Fitting a nanobody to a mixed polar and apolar site on LolA

This site poses a problem of mixed chemistry. Valine and tyrosine side chains on beta strands lie beside prolines, polar side chains and exposed backbone, so a binder must cover apolar surface while replacing the hydrogen bonds that nearby groups would otherwise make with water. The target is LolA, the outer membrane lipoprotein carrier protein of Pseudomonadota, and the binder is a 121-residue nanobody. Nothing here is measured: the structures and the effects on binding are all computed.

Target sequence: MDPCFRGGDGKDRLGVRRNLFALLFCATVATAAAPPPAGPDLARVERYLNDIRSLKAEFIQVAPDGVVTEGKVTMERPGKLRFEYQPGVPILVVADGATLTFVDYDVKQVTRWPISETPLGILVAKTINLTKALTVTTRHGEDGLLRVVVVDPKKTDQGYITLIFEDPPLTLRAWEVTDPQGYVTRVTLVNPVTNTDVPDKLFTFNDPRTLPFKKIGPR

Starting nanobody: QVQLQESGGGLVQAGGSLRLSCAASGRIFNIGPMGWYRQAPGKERELVATIYTTGLEVYADSVRGRFTIARDNAKNTVYLQMNSLNPEDTAVYYCNANVRPRGDTKAYHYWGQGTQVTVSS

Here is the predicted structure of the unmutated complex.
């Protein structure tokens, strides 16, 4: 089962956000400049992310259809991550340094991608270098959040990730993954702890396709 | 069958402006990102700009501030407004779109035939 499944009908996604922007921009059809190139904010974000060798947190995930799930996330550079969902959700997402694996224990499906070819790869890269990516940095008005969109210019068809920070002090709070269809999944971090020791065995999984039936489940 | 049709290229003096258009047609289920690439003689094809269904616009550094991309999803059309053109912008400009054809489970990149932009000094 491809994890790109959308829960929602796409009936309003193509028009809602674009219509709002198109109406505003059409009214002002000035040759509004693109966001400026990388600046002090991008350098600060790059350094901040590279200072995090590991991260543990609870998370809240909101899918495009509005379904909320929660769980625990653990990340360790290079290339290791684990998303462990709440009881009752038979999904595990784990990366072992090279391969990101999506496991659906309910239907015994295992799907794999190279971690570097996923939007999440930037978060666990050995060295995070934002100067080789296309980035868009914006600040929302009164809420003060710093948003950094990251796009691989050679893979523009694969969607993108938006990193969301509080500032000051610069602190990663959430990210959004936008698929090529425009569907957005938001992950918000809760009680993050950085740079603690992480056991390597966390980045493994029990393959439901080869296990005795008594050992089937995310953990 | 999906086709991309470019228009709006031509010859312009440095400092001038052009507006490119590209319409997608055929057996289309949906369209994702749309954009423009260019290729000058003896050089590799390079990204100019891409616009996503969310309205996000990304630009190559060489055109940022001078070019503006826009899309009209009702017409499956993408536009590139090119201002302050200089001779280094001379290239064949190709429309690109990520399209899922009707009856297909995957989306593919489609390319237009290209339109020449020539900027004289």

Numbering runs sequentially along each chain and follows no antibody scheme. At the start, the nanobody's second binding loop, CDR2, supplies much of the interface. Its Y52 hydrogen bonds to the backbone of target T156, T53 to the backbone of target Q181, and T54 to target Y160, while L56 and V58 cover apolar surface. In CDR1, N30 bonds to target Q181 and P33 rests on target P180. Framework L47 meets target T156, and H109 in CDR3 bonds to target D157. Each round mutates the parent, meaning the best design so far, and is judged against it.

Round 1 makes T54I+V58F, and predicted binding moves sharply downward. In the parent, T54 bonds to target Y160 and lies against target G182, while V58 touches target L134. Isoleucine has no hydroxyl and phenylalanine needs more room, so either could be responsible. The variant cannot be placed reliably on LolA, and the parent stays.

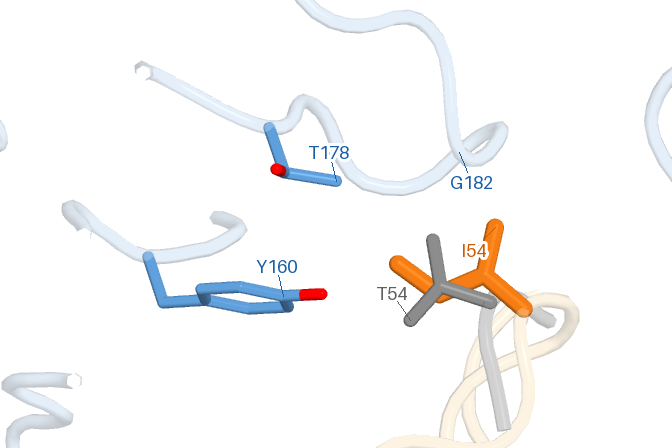
T54I laid onto the parent's pose near target Y160, T178 and G182, with the old side chain gray, the new one orange and target residues blue. Throughout, dashed lines are the polar contacts of just the one model drawn; the text counts only contacts that most of the models share.

In round 2, introduce L56W+V58L+H109I and what you get is a large decline in predicted binding. Binder L56 sits against target V136, V149 and Y160, where tryptophan may be too bulky, especially beside an enlarged residue 58. Isoleucine also cannot keep H109's hydrogen bond to target D157. No dependable structure emerges to separate these possibilities.

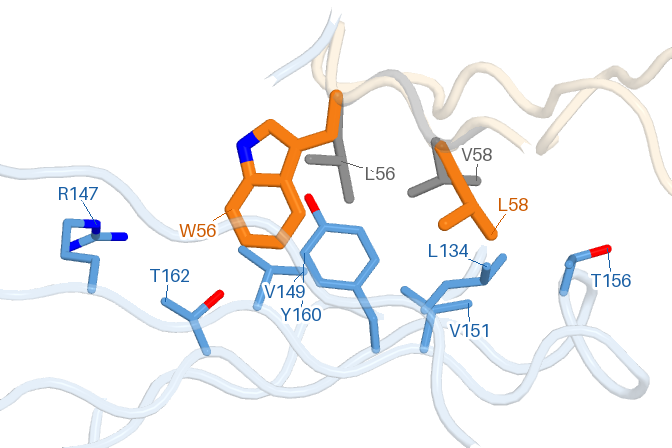
L56W+V58L laid onto the parent's pose, with target L134, V149, V151 and Y160.

Round 3 tries T54A+V58F, and the computed call is far worse. Alanine gives up the bond to target Y160, phenylalanine again replaces the valine beside target L134, and the binding geometry is uncertain. Both a small and a large residue at binder position 54 have now fared badly, but the shared V58F could account for both results.

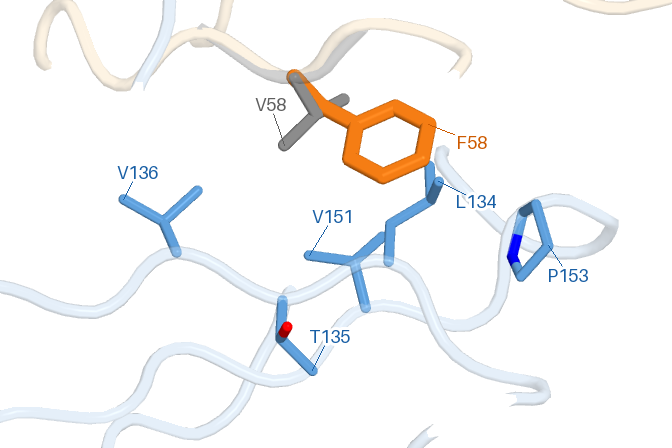
V58F laid onto the parent's pose among target L134, T135, V136, V151 and P153.

In round 4, the G32I+Y59F variant's predicted binding falls far short of the parent's. Binder G32 only grazes target P180, as Y59 does target L134, and the variant has no trustworthy placement, so contacts explain little. Glycine may permit a loop shape that isoleucine resists.

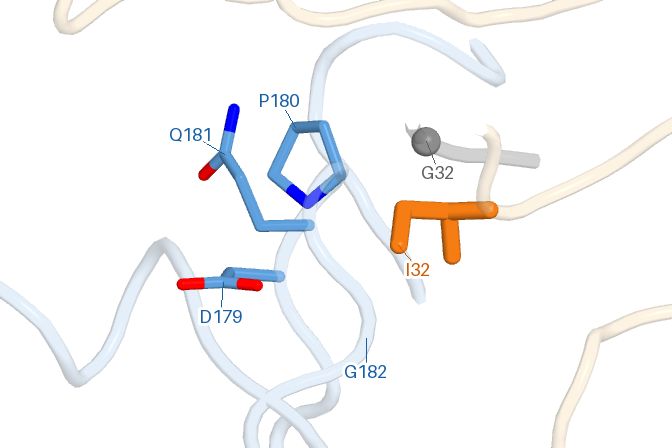
G32I beside target D179, P180, Q181 and G182.

In round 5, P33N+D104E+Y108E improves predicted binding and becomes the parent. Where P33 simply rested on target P180, N33 makes a backbone-to-backbone hydrogen bond with it. Proline lacks an amide hydrogen, so replacing it plausibly frees the backbone to pair. The nanobody also shifts: Y52 gains contact with target G159 and P180, and V58 moves from target L134 to V151. Positions 104 and 108 make no lasting contact before or after, though their contribution cannot be excluded.

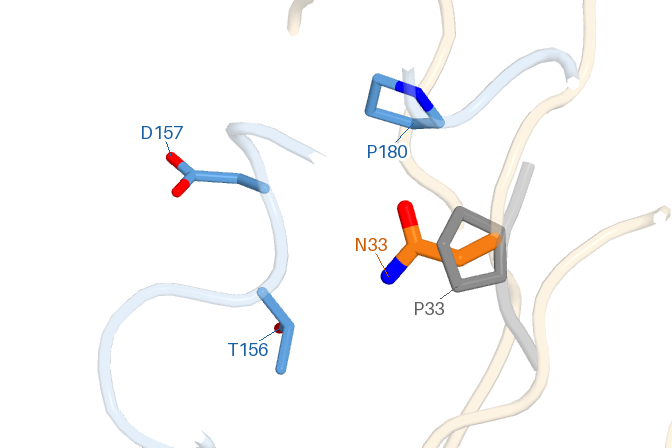
P33N with target T156, D157 and P180.

Round 6 makes Y52E+V58I+N98L, and the predicted direction is steeply downward. The parent's Y52 lies against target T156, G159, Y160 and P180, where a glutamate would probably bury a charge. Binder N98 contacts target D157 and P180 and has a backbone hydrogen bond with Q181, a partly polar setting that may not suit leucine. With V58 also enlarged and no reliable structure, the cause stays open.

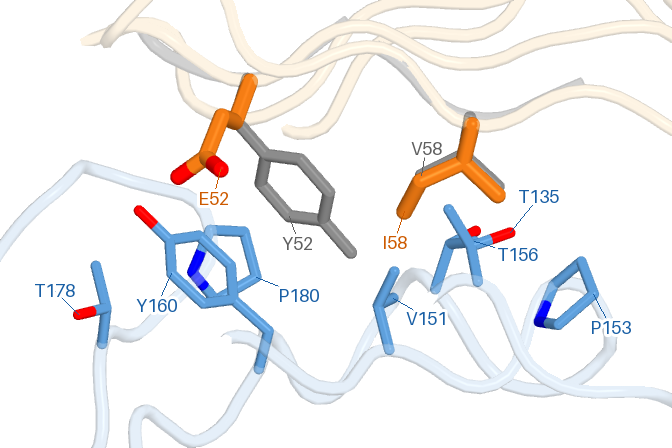
Y52E+V58I laid onto the parent's pose near target V151, P153, T156, Y160 and P180.

Introduce T53Y+R100Q in round 7 and the result is a large predicted loss. Binder T53 bonds to the backbone of target Q181, whereas R100 only brushes that residue. A tyrosine holds its hydroxyl much farther out than a threonine and might not fit here, although the variant's placement is too uncertain to confirm it.

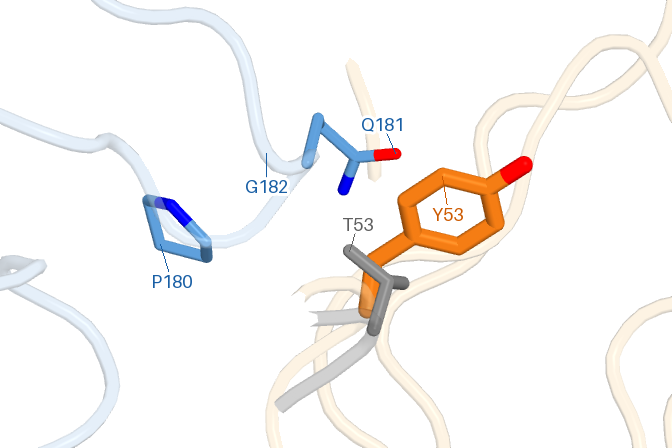
T53Y beside target P180, Q181 and G182.

Round 8 brings Y52G+N98S, and the predicted verdict is far worse. Glycine removes both the ring that meets target Y160 and P180 and the hydroxyl available to the T156 backbone. Serine shortens the binder's reach toward target D157. No convincing complex is found, consistent with too much contact surface being lost.

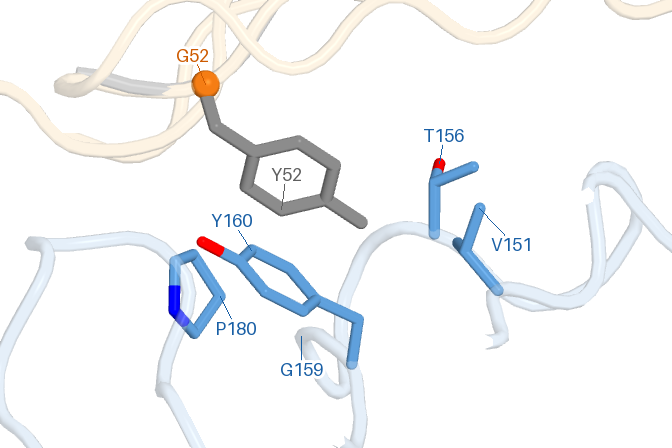
Y52G laid onto the parent's pose, with target T156, G159, Y160 and P180.

In round 9, the E57I+N98H variant greatly underperforms the parent in modelled binding and has no clear orientation on LolA. Binder E57 hardly reaches target T135, so suspicion falls more on position 98, where a histidine ring may fit poorly among target D157, P180 and Q181. Neither mutation is tested alone.

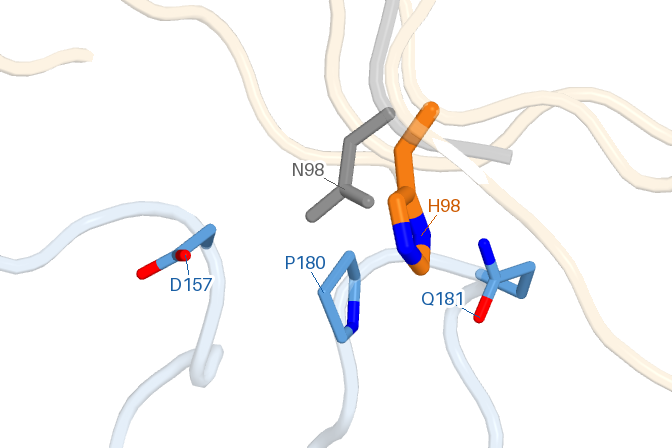
N98H laid onto the parent's pose near target D157, P180 and Q181.

In round 10, G32K+Y52F severely weakens predicted binding, leaving the interface unresolved. Phenylalanine keeps the ring of Y52 but has no hydroxyl to offer the backbone of target T156. It is tempting to conclude that this hydroxyl is essential, yet lysine also replaces the glycine at the edge of target P180 and Q181, which could be just as disruptive.

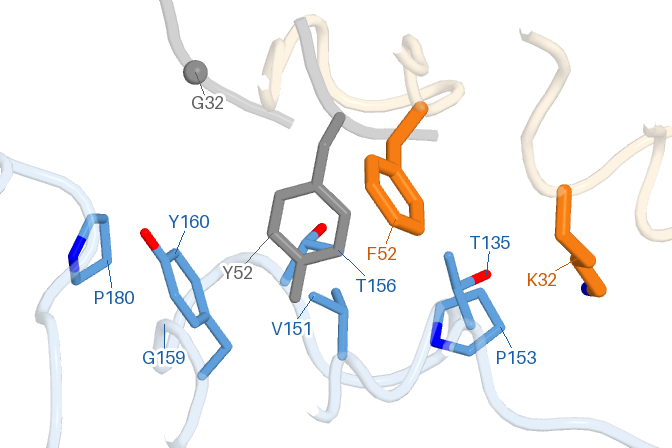
G32K+Y52F with target T156, G159, Y160 and P180.

Round 11 makes N33Q+T50P+N98K, and computed binding heads far downward. Binder Q33 touches target T156 but loses the backbone bond to P180. Residue 50, now proline, moves from target T156 to L134. K98 bonds to target T156 and still meets D157, but leaves P180 and Q181. Although V58 gains target L134 and R100 gains P180, Y52 no longer lies against T156 or P180. The new contacts seem a poor trade for the original hold around target P180.

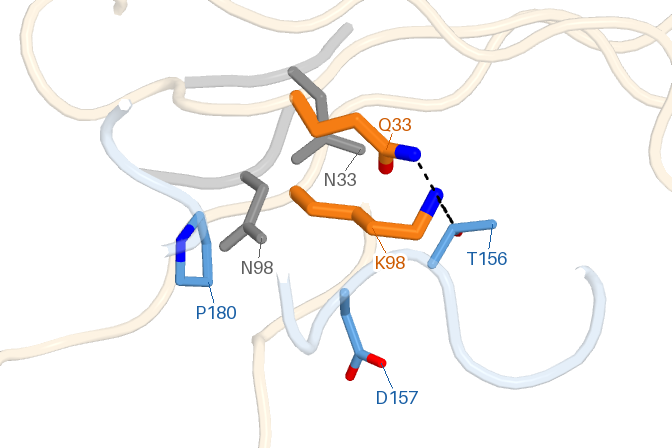
N33Q+N98K with target T156, D157 and P180.

In round 12, introduce L56V+A107G and you get an improvement in predicted binding, so both mutations are carried forward. The smaller V56 keeps leucine's contacts with target V149 and Y160 as the nanobody shifts, perhaps letting CDR2 settle more comfortably. Binder residue 107 has no steady contact in either form, but glycine could help by changing the shape of CDR3.

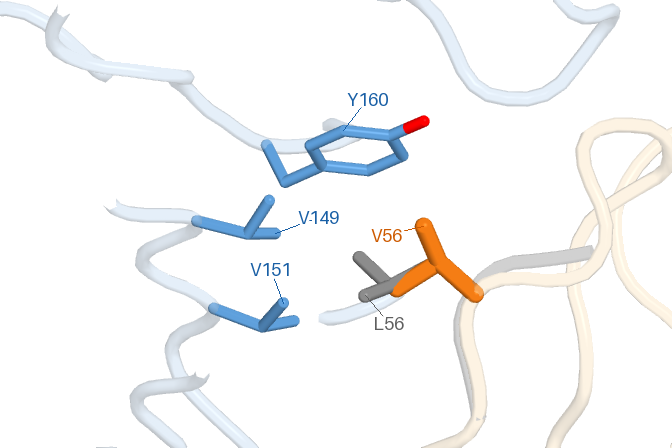
L56V near target V149, V151 and Y160, with the old binder laid onto the new pose.

Round 13 tests V58I+G103D, and the computed call is worse. Binder I58 keeps valine's contacts with target V151 and P153 and adds T135, while T53 gains a bond to the target Q181 backbone in a shifted pose. Position 103 has no stable contact before or after. These gains do not explain the decline, a reminder that more contact need not mean a better fit.

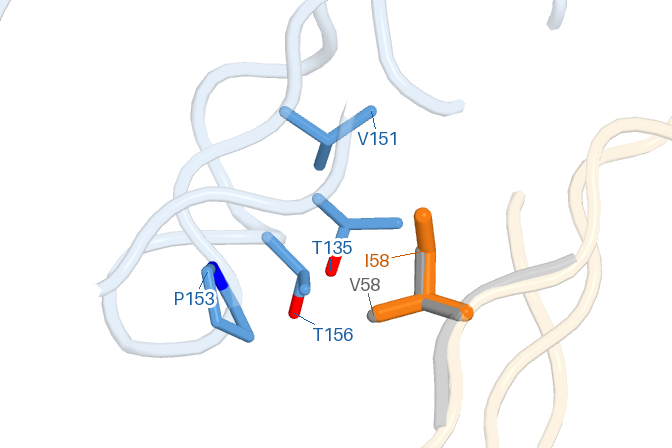
V58I among target T135, V151, P153 and T156.

In round 14, the V56M+G103K variant's predicted binding trails the parent's by a wide margin. Methionine reaches target V151 as well as V149 and Y160, while K103 finds no steady partner. The nanobody moves, gaining bonds from T53 and R100 to the backbone of target Q181 and D157 respectively, but losing N98's backbone bond with Q181. The longer side chain may push the binder out of a more favorable seat.

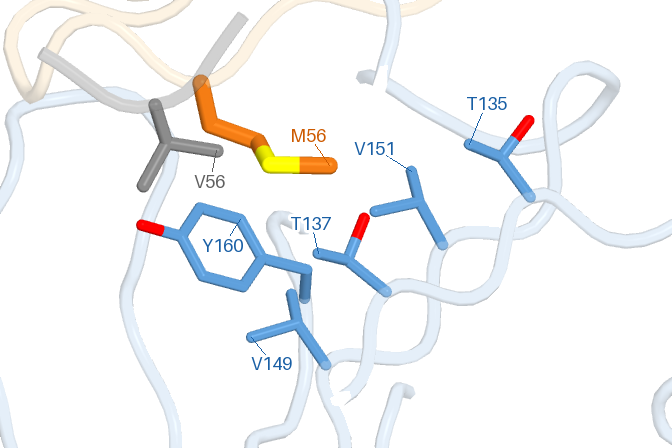
V56M with target T135, T137, V149, V151 and Y160.

In round 15, Y52V+Y59A greatly weakens predicted binding, and no credible placement remains. Valine can neither bond like Y52 to the backbone of target T156 nor easily span target G159, Y160 and P180. Binder Y59 only skims target T135, though removing its ring could disturb the nanobody itself.

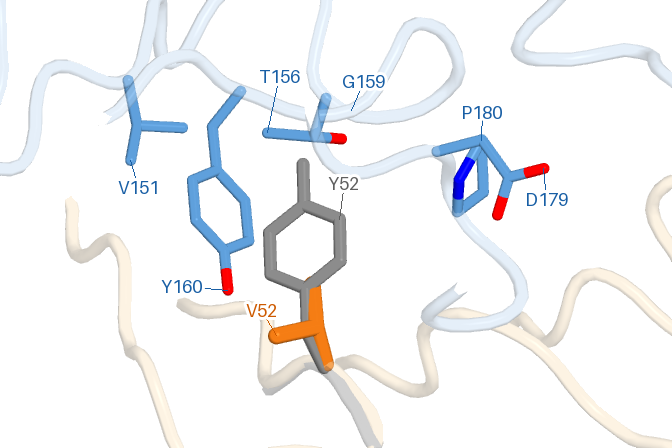
Y52V laid onto the parent's pose near target T156, G159, Y160 and P180.

Round 16 makes T50L+V58W+T105Y, and the predicted direction is strongly downward. Binder L50 still meets target T156, and Y105, like T105, has no lasting contact. W58 retains target V151 and P153 and adds a hydrogen bond to T135. However, the pose shifts, and while T53 gains a bond to the target Q181 backbone, Y52 loses its bond to target T156 and N98 its backbone bond with Q181. Added bulk plausibly pries these groups apart.

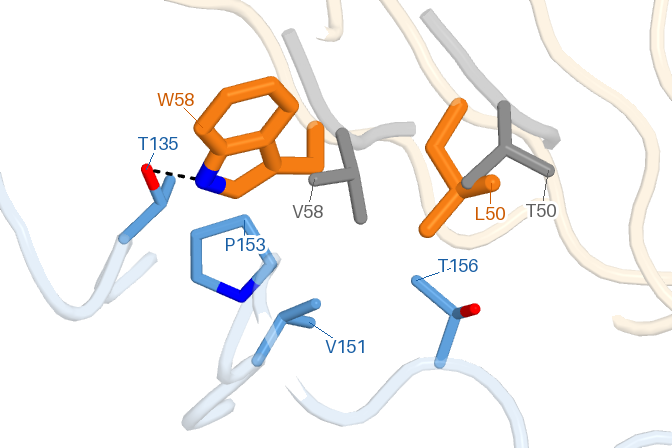
T50L+V58W with target T135, V151, P153 and T156.

Introduce R102F+G103L+G107A in round 17 and what follows is a large drop in predicted binding. Binder positions 102 and 103 have no steady contacts in either design, and the restored A107 just grazes target Q181 as the pose shifts. The contacts offer no explanation, but losing two glycines may restrict how CDR3 can bend.

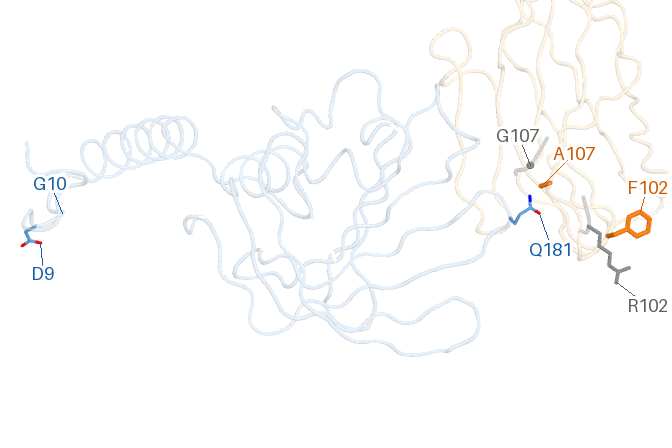
R102F+G107A with target D9, G10 and Q181.

Round 18 tries N30S+H109Q, and the computed call is better, so both mutations are kept. In the parent, N30 merely touches target Q181, whereas the shorter S30 hydrogen bonds to it. Q109 preserves histidine's contact with target D157, and framework Y37 gains a bond to target T156. Better polar pairing is a reasonable explanation, though neither mutation can take the credit alone.

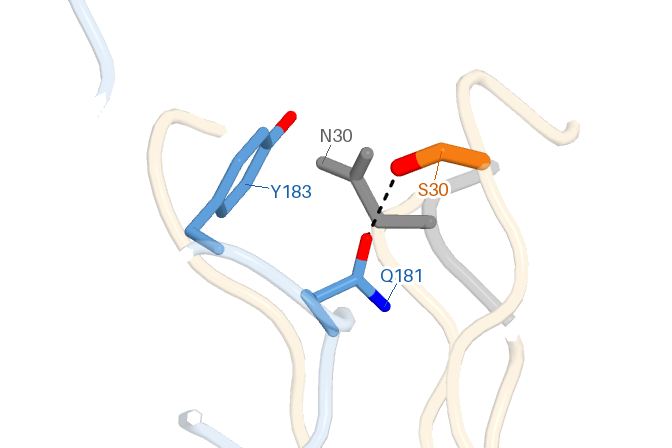
N30S beside target Q181 and Y183.

This design is the best overall, and its predicted binding is far better than that of the start, with a confidently modelled interface. It carries N30S+P33N+L56V+D104E+A107G+Y108E+H109Q.

Final nanobody: QVQLQESGGGLVQAGGSLRLSCAASGRIFSIGNMGWYRQAPGKERELVATIYTTGVEVYADSVRGRFTIARDNAKNTVYLQMNSLNPEDTAVYYCNANVRPRGETKGEQYWGQGTQVTVSS

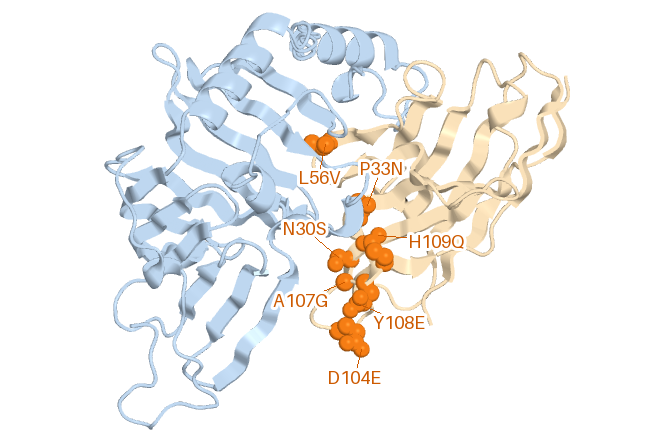
The whole final complex, with LolA pale blue, the nanobody pale orange and side chains that differ from the start as orange spheres.

The predictions favor a binder that pairs closely with LolA's backbone and polar groups. That means tyrosine at binder position 52, bonding to the backbone of target T156 with its ring against G159 and Y160, and threonine at 54, bonding to target Y160. Around target P180 and Q181, they favor a small hydrogen-bonding residue at binder position 30, a backbone free to pair at 33, and asparagine at 98. Binder Y37 and T50 support the interface at target T156, as L47 does at P153 and Q109 at D157.

Over target V149, V151 and P153, the predictions favor compact apolar side chains, with valine at both binder positions 56 and 58. They argue against adding bulk there, replacing binder Y52 or N98, or giving up the glycines at 32, 103 and 107. Because every round changes several residues together, each of these preferences is an inference, but the pattern suggests preserving the hydrogen bonds to target T156, P180 and Q181 before reaching for extra contact.